The target is an AraC-type arabinose-binding/dimerisation domain-containing protein from a Nitrospinota bacterium, possibly a single domain of it, with the sequence: MITFIDTGACEWKTLGEGLGEAAEVVNRSLCGAKQIRASLRWLGAGERFEAEPLSGGHQLIYVMEGSGTVVLGEKEYEVGPGAGLYLGPGEGEALRGPDGSGGPLKAFHLIGEPQ

The starting design is a minibinder of 91 residues: NKEENLIELLYILMDFIDVQIDDEDDDDEEYSEIILAIMALIVPLVKLLQKEFGNTSDEIKKVARKARKIMKKLSKRFRFRYPRFFFIIAK

Here is the predicted structure of the unmutated complex.
């Protein structure tokens, strides 16, 4: 199996205290995408990412590596590689990195917006 | 309306994939984990759409046809990982 990860070619940015790191890997500048922005996100232990609601946009979060927890309303869901979720307009959620010895959570976060 | 929203997202994703992948030539090993991740999301999203809203809508049938073309390309070149996709809504 050939695995190609473009994280070494992308600029990683800290998103704030306890909010992990992200690298934008799809946008208009990098590949001409007009309606899609996508980032790789890394969450270590105790770190979290909040997908803020978008009024007109769609969001997908897809767990690529590691494990973590999705917080949606009153419920928490344990997620690992292959788990995904869809957030429509006005919907948001929180994603937390692992609590224990698991490796950091690596997630693919995609935003799609109509033109 | 959640059906229209999912369909809209699926068209956005498939349009992006069409720009990135040529129909005639697919021996390019430069497909990143990013492109594979996007392709891998399309099939579960179509299945979710069909399970939630049925398979009788003309628009859902059209989306499913487009997704099958992408699925064939994915199956031919790579071992296709079929993630367990679950649909989560805030509220």
């Amino acid at each position: 199996m050939i695995t190609f990860i473009d994280t070494g070619a992308c600029e990683w940015k800290t998103l704030g205290e306890g909010l992990g790191e992200a690298a934008e890997v799809v946008n208009r500048s990098l590949c001409g995408a007009k309606q899609i922005r996508a980032s790789l996100r890394w969450l270590g232990a105790g770190e979290r990412f909040e997908a803020e609601p978008l009024s007109g946009g769609h969001q997908l979060i897809y767990v690529m590596e590691g494990s973590g927890t999705v917080v949606l309303g009153e419920k928490e869901y344990e997620v690992g590689p292959g788990a995904g979720l869809y957030l429509g307009p006005g919907e948001g959620e929180a994603l937390r990195g692992p609590d224990g010895s698991g490796g950091p959570l690596k997630a693919f976060h995609l935003i799609g917006e109509p033109q | 309306n959640k059906e229209e929203n999912l369909i809209e997202l699926l068209y956005i994703l498939m349009d992006f994939i069409d720009v990135q992948i040529d129909d005639e030539d697919d021996d390019d090993e430069e497909y990143s984990e990013i492109i594979l991740a996007i392709m891998a999301l399309i099939v579960p999203l179509v299945k979710l759409l069909q399970k939630e809203f049925g398979n009788t809508s003309d628009e859902i049938k059209k989306v499913a046809r487009k997704a099958r073309k992408i699925m064939k390309k994915l199956s031919k070149r790579f071992r296709f990982r079929y993630p367990r996709f679950f649909f989560i809504i805030a509220k």

The site is a largely hydrophobic face of the target's β-strands, including L60, Y62, F108 and L110, bordered by H58, Y86 and several loops. The binder lays two helices across it and pairs a short strand with the backbone of target G84. All structures and outcomes here come from computer models and have not been checked by experiment. Each round mutates the best binder so far, the template, and is judged against it.

Round 1 combines N5T, E8W and S32M. In the binder's first helix, N5 rests on target H58 and P89, while E8 hydrogen-bonds to H58 and lies against P114. S32, in the second helix, only grazes target F4. The variant scores far below the template and has no reliable binding mode. Replacing a hydrogen-bonding carboxylate with a bulky indole is a plausible cause, but the three mutations cannot be separated.

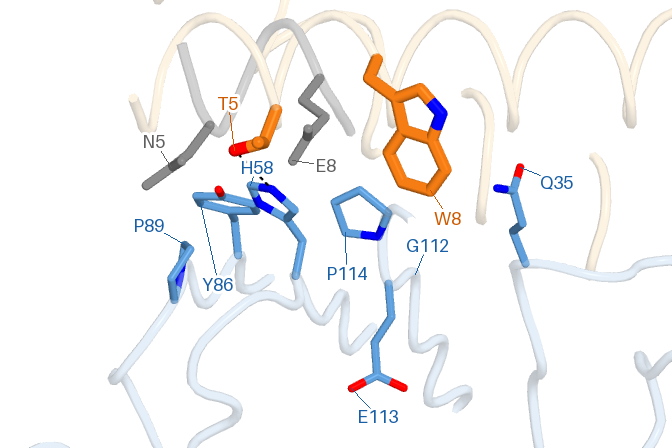
E8W and N5T near target H58, Y86, P89 and P114, with old side chains in gray, new ones in orange and target residues in blue. These views use one predicted model apiece and draw its polar contacts as dashes; some don't hold up in repeat predictions, and the text doesn't count them.

Round 2 makes E8M alone, at the glutamate that meets target H58 and P114. Computed binding goes down sharply, and the binder again cannot be placed with confidence. Methionine has a similar reach but is uncharged and a poor hydrogen-bond partner, so the carboxylate's interaction with the histidine probably matters more than filling the space.

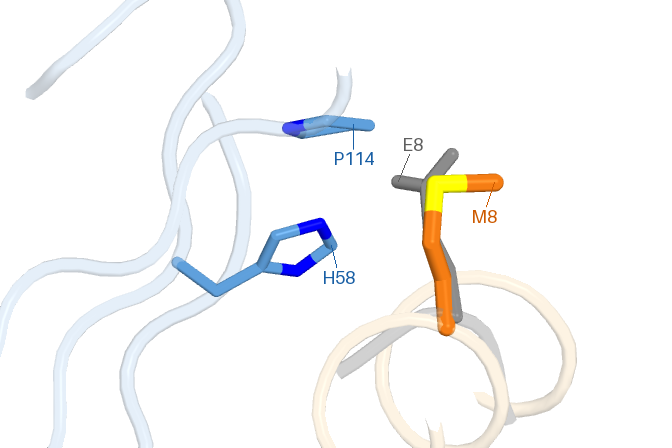
E8M beside target H58 and P114.

Round 3 brings together E8Q, I12Q and P83M. Besides the E8 contact with H58, these affect I12, which nestles among target Q35, I36 and G112 to P114, and the loop residue P83, which lies on target Y62 and G82. The variant ranks worse. Q8 only brushes its neighbors, Q12 exchanges most of its packing for hydrogen bonds to Q35 and the E113 backbone, and M83 keeps only Y62. The new polar bonds apparently do not repay what is lost.

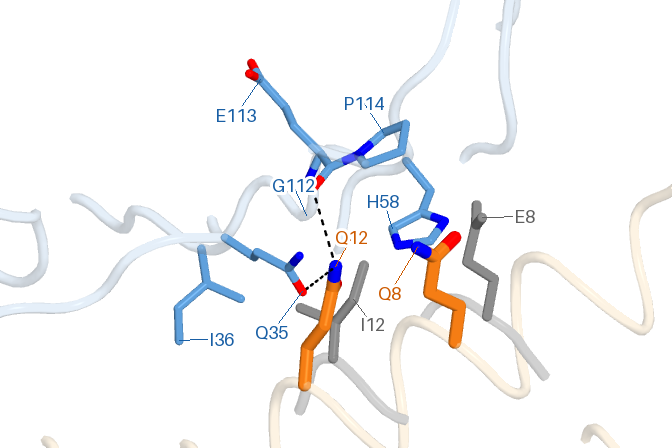
I12Q and E8Q among target Q35, I36, H58, E113 and P114.

Round 4 tests F86M in the binder's strand, where F86 forms a backbone hydrogen bond with target G84. Predicted affinity is about the same, and the template stays. M86 retains the bond, as might be expected of an interaction that does not use the side chain.

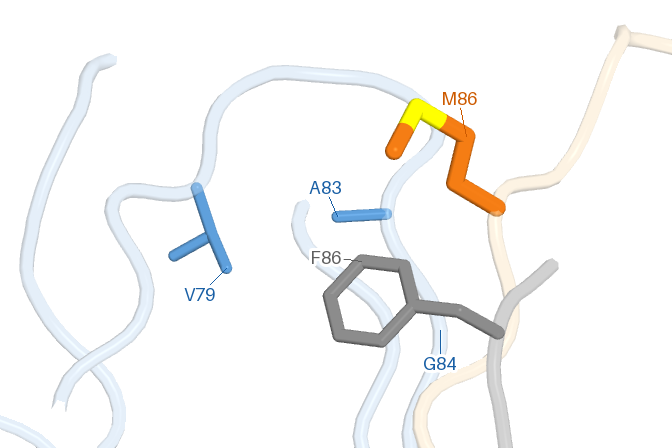
F86M near target V79, A83 and G84.

Round 5 introduces P44Q in the second helix, where the proline has no consistent contact with the target. The mutation is predicted to stabilize the complex and enters the template. Q44 makes no consistent contact either, and binder N5 loses touch with target P89, so the contacts do not explain the gain. Proline lacks the amide hydrogen needed within a helix, and removing it may favor a more regular one.

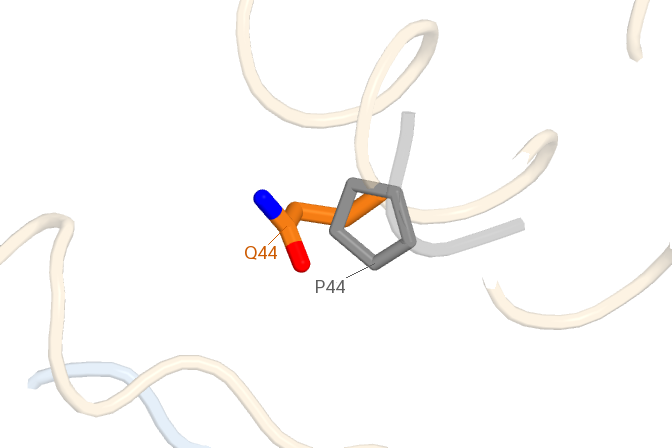
P44Q, with no target residue near enough to be drawn.

Round 6 makes L9T in the first helix, whose leucine sits against target H58, L60 and Y86. The variant ranks far worse. The binder shifts and T9 finds no lasting partner, while E8 loses its packing on target H58 and I12 on target I36 and P114. A hydroxyl in this largely nonpolar spot probably unsettles the neighboring turns of the helix.

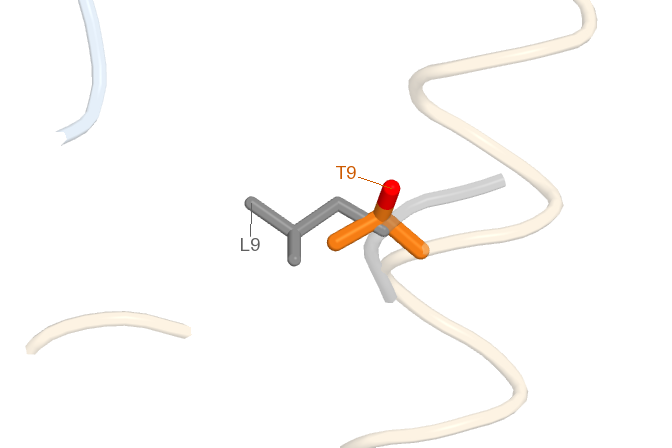
L9T, with the old binder laid onto the new pose and no target residue near enough to be drawn.

Round 7 combines F16L, F87Y and I89N. Binder F16 spans target V26, C31, A33 and I36, F87 lies on target G84 and L85, and I89 skims target L72 and Y86. Predicted affinity is much lower. L16 reaches only I36, Y87 packs on Y77, and N89 meets E91. The strand also appears to slip in register: Y87 now pairs with the backbone of target G84 and Y86, while binder F86 loses its bond. The reduced packing at 16, the altered pairing or both could be responsible.

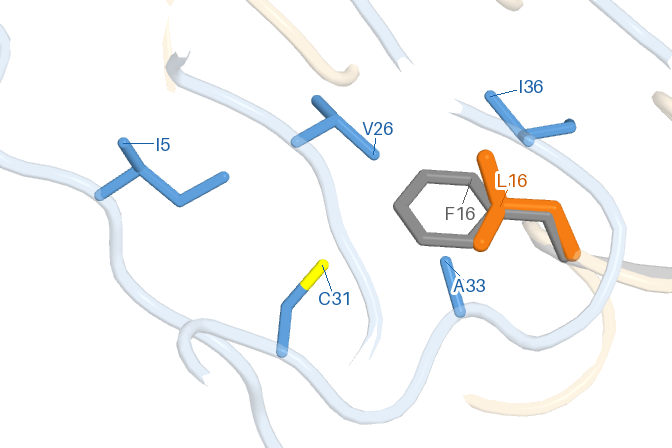
F16L among target I5, V26, C31, A33 and I36.

Round 8 alters the first helix with L9V, V19E and Q20W. L9 contacts target H58, L60 and Y86, whereas V19 and Q20 barely reach the target's N-terminal residues. The variant scores above the template and replaces it. V9 keeps H58 and Y86, and binder L13 picks up L60. E19 forms a salt bridge with target K34 and a hydrogen bond to the M1 backbone, and both E19 and W20 pack on target I2. A better hold on the N-terminus may contribute, although no mutation is isolated. Valine and threonine are nearly the same shape, which points to polarity rather than size as the trouble in round 6.

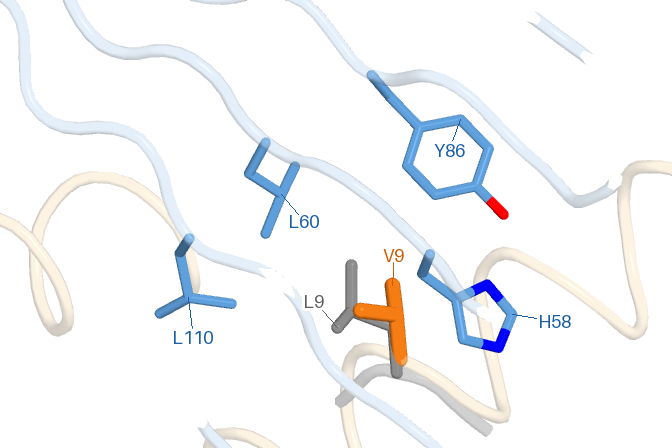
L9V near target H58, L60, Y86 and L110.

Round 9 tests A90R in the binder's C-terminal loop, where alanine touches target L72 and E91. Computed binding hardly moves, and the mutation is set aside. R90 keeps both contacts and adds a hydrogen bond to the backbone of target G92, which may be worth little at an edge where water competes.

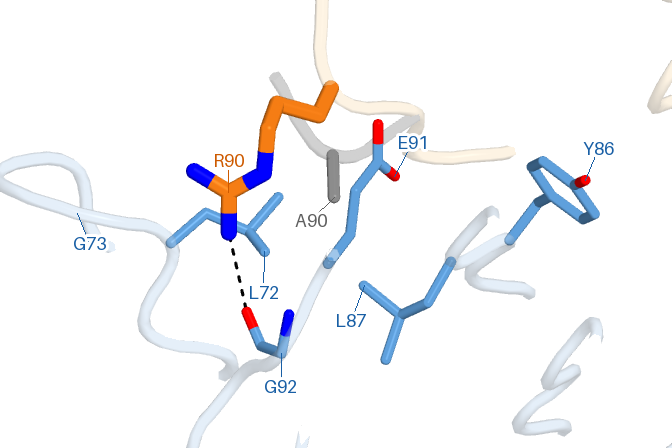
A90R beside target L72, E91 and G92.

Round 10 makes E29M at a position in the second helix with no regular target partner. The variant ranks level with the template, which is retained. Methionine finds no partner either, consistent with a position that contributes little to recognition.

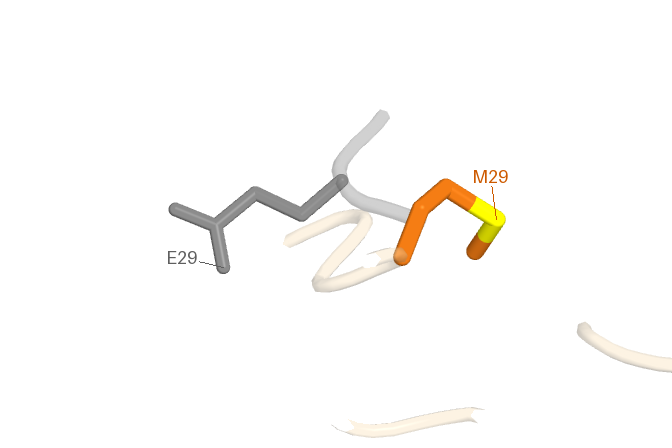
E29M, with the old binder laid onto the new pose and no target residue near enough to be drawn.

Round 11 combines K2R, W20L and D23Y. Binder K2 forms a salt bridge with target E91, W20 rests on target I2, and the loop residue D23 hydrogen-bonds to the I2 backbone. Predicted affinity is essentially unchanged, so none is adopted. R2 loses the salt bridge, L20 still covers I2, and Y23 packs on target I2 and T3. These peripheral contacts seem adaptable, though gains and losses could be canceling.

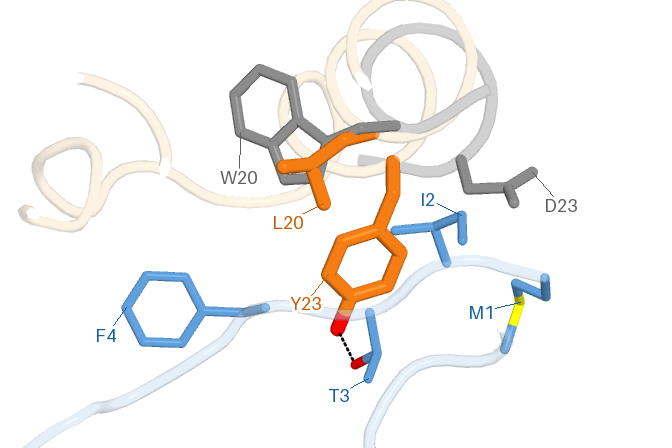
D23Y and W20L against target M1, I2, T3 and F4.

Round 12 applies I34P, I38K and F86I. In the second helix, I34 contacts target T7, V25, L40 and F108, and I38 contacts target F108 and L110. F86 pairs with the target G84 backbone. The set is predicted to destabilize the complex severely, leaving no dependable pose. A proline within the helix and a charge against a hydrophobic surface are both likely liabilities, but their shares are unknown.

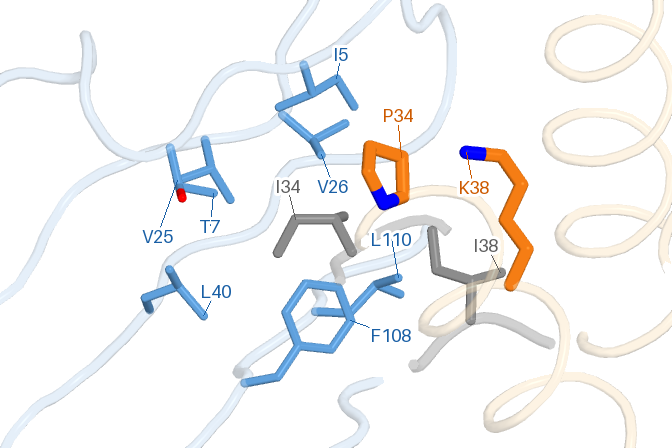
I34P and I38K, laid onto the earlier design's pose, near target V25, L40, F108 and L110.

Round 13 changes the same helix with E33R, I38M and L45M. E33 touches target M64 and forms a salt bridge with K106, I38 lies on target F108 and L110, and L45 on target L60. The variant scores about the same, and the template stands. R33 bridges to target E65 instead, although it sits near the like charge of K106. M38 keeps F108, M45 keeps L60, and binder D28 and E30 gain contacts. Methionine presumably preserves enough nonpolar packing, while position 33 has a partner available for either charge.

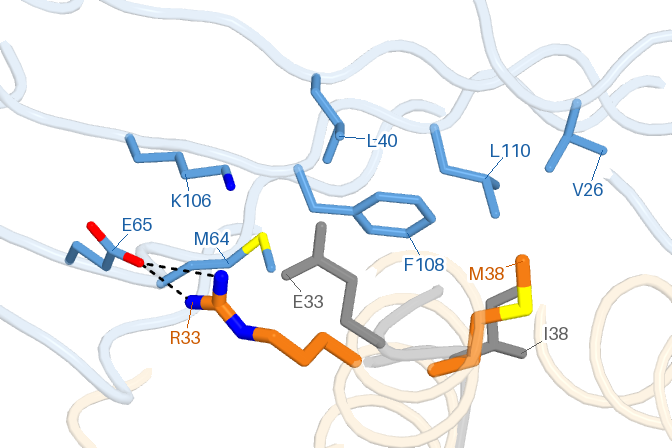
E33R and I38M near target M64, E65, K106, F108 and L110.

Round 14 combines F16Y, E33K and L41N. F16 now sits among target I2, V26, A33 and I36, E33 pairs with target K106, and L41 covers target L60, Y62 and F108. Computed binding goes down steeply, and no convincing complex emerges. Since a positive charge at 33 was tolerated in round 13, suspicion falls more on the polar groups placed in hydrophobic surroundings at 16 and 41.

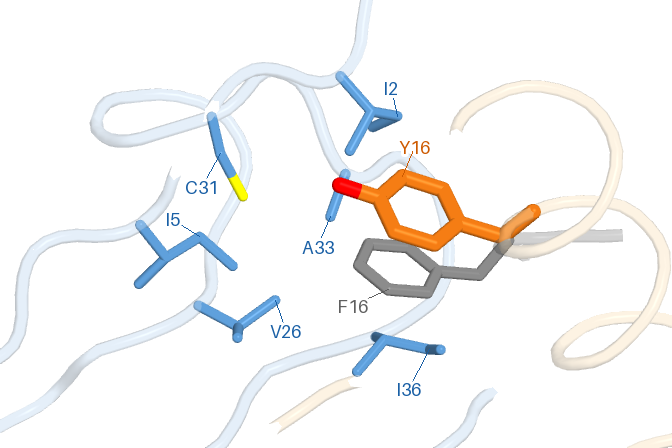
F16Y, laid onto the earlier design's pose, among target I2, V26, A33 and I36.

Round 15 tests N5Q, lengthening a side chain that rests on target H58. The variant ranks alongside the template and is not kept. Q5 reaches target Y86 and P89 instead, and binder K2 also meets Y86, seemingly an even exchange.

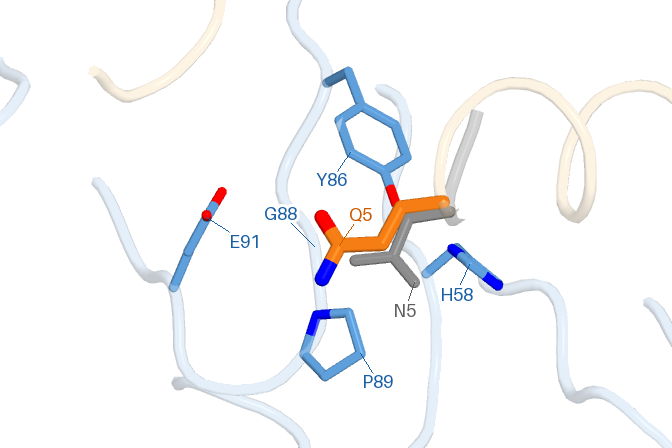
N5Q near target H58, Y86 and P89.

Round 16 makes D23Y by itself, replacing the aspartate bonded to the backbone of target I2. Predicted affinity holds steady, and D23 remains. The tyrosine again lies on target I2 and T3, suggesting that ring packing roughly offsets the lost hydrogen bond.

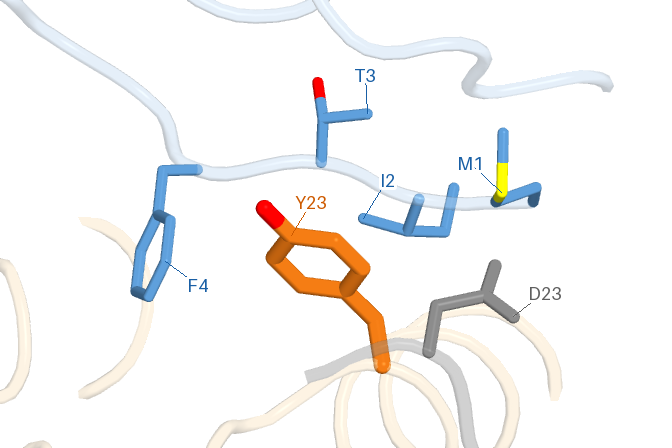
D23Y beside target M1, I2, T3 and F4.

Round 17 brings together L6I, I89F and A90R. Binder L6 packs on target Y86, I89 lightly touches target L72 and Y86, and A90 meets L72 and E91. The variant ranks better and becomes the template. Each new residue keeps the same partners, while binder K2 gains contact with target Y86 and binder Y31 with target F4. A90R alone was neutral, so the gain probably involves L6I, I89F or the combination, but the contacts give no clear explanation.

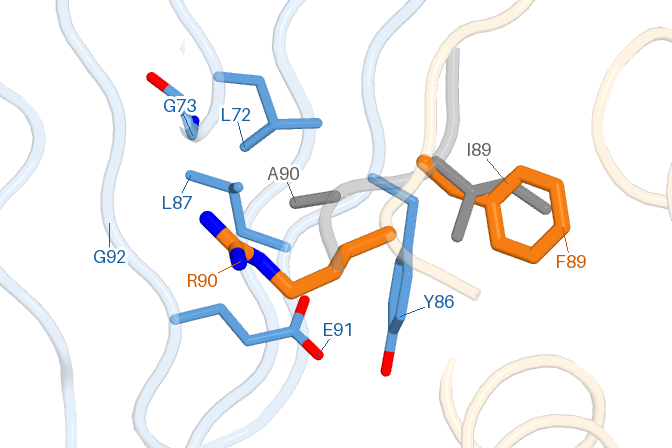
A90R and I89F near target L72, Y86 and E91.

Round 18 combines D15M, E19A and E30Y. D15 just reaches target Q35, E19 packs on target I2 and forms a salt bridge with K34, and E30 lies near the like charge of target D6. The variant scores far below the template, with no trustworthy pose. Losing the K34 bridge may outweigh any relief of repulsion at D6, although the new methionine or tyrosine could also be at fault.

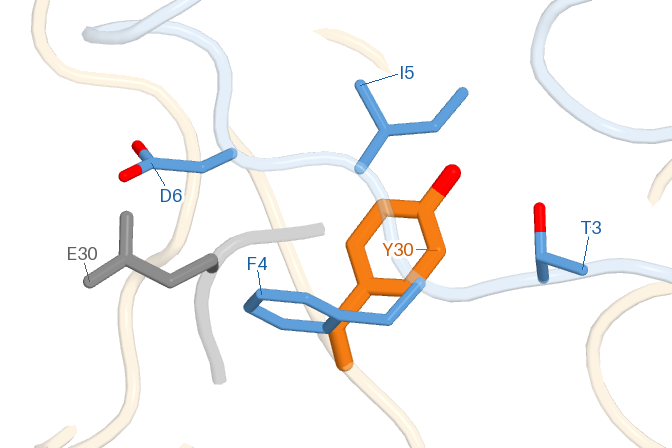
E30Y, laid onto the earlier design's pose, near target T3, F4, I5 and D6.

The best design is that of round 17, which carries L6I, L9V, V19E, Q20W, P44Q, I89F and A90R. It ranks far better than the start, and its interface is predicted with confidence. Its sequence is: NKEENIIEVLYILMDFIDEWIDDEDDDDEEYSEIILAIMALIVQLVKLLQKEFGNTSDEIKKVARKARKIMKKLSKRFRFRYPRFFFIFRK

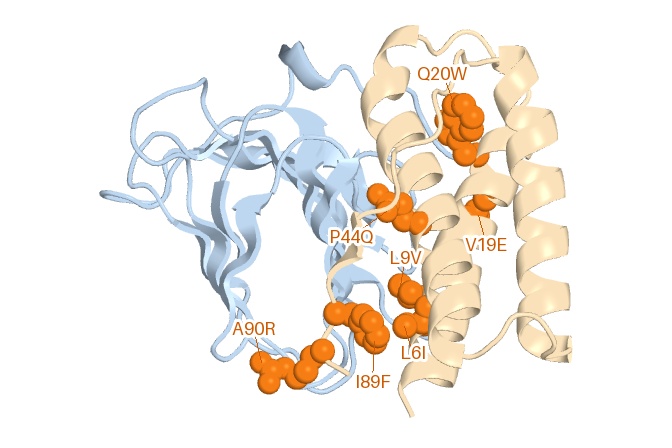
The final complex, with the target in pale blue, the binder in pale orange and the side chains that differ from the start as orange spheres.

For this target, the predictions favor a nonpolar core supplied by both helices. Binder V9 packs on target H58 and Y86, I12 on I36, L13 on L60 and L110, and F16 on I2, V26, A33 and I36. Binder I34, I38, L41 and L45 cover the surface formed by target V25, L60, Y62, F108 and L110. Valine at 9 and methionine at 38 and 45 appear acceptable, whereas every variant that puts a polar group into this core is predicted to bind less well, though only L9T was tried alone.

Around the core, the models favor glutamate at binder position 8 for target H58 and, less certainly, at 19 for target K34. They also favor glutamine over proline at 44, where it hydrogen-bonds to the target G82 backbone in the final complex, and a strand that stays paired with target G84. Binder positions 5, 23, 29, 86 and 90 each tolerate the single substitution tried. The changes to avoid are loss of the carboxylate at 8, polar or charged side chains on the hydrophobic face, proline within the second helix and, probably, a smaller residue at 16.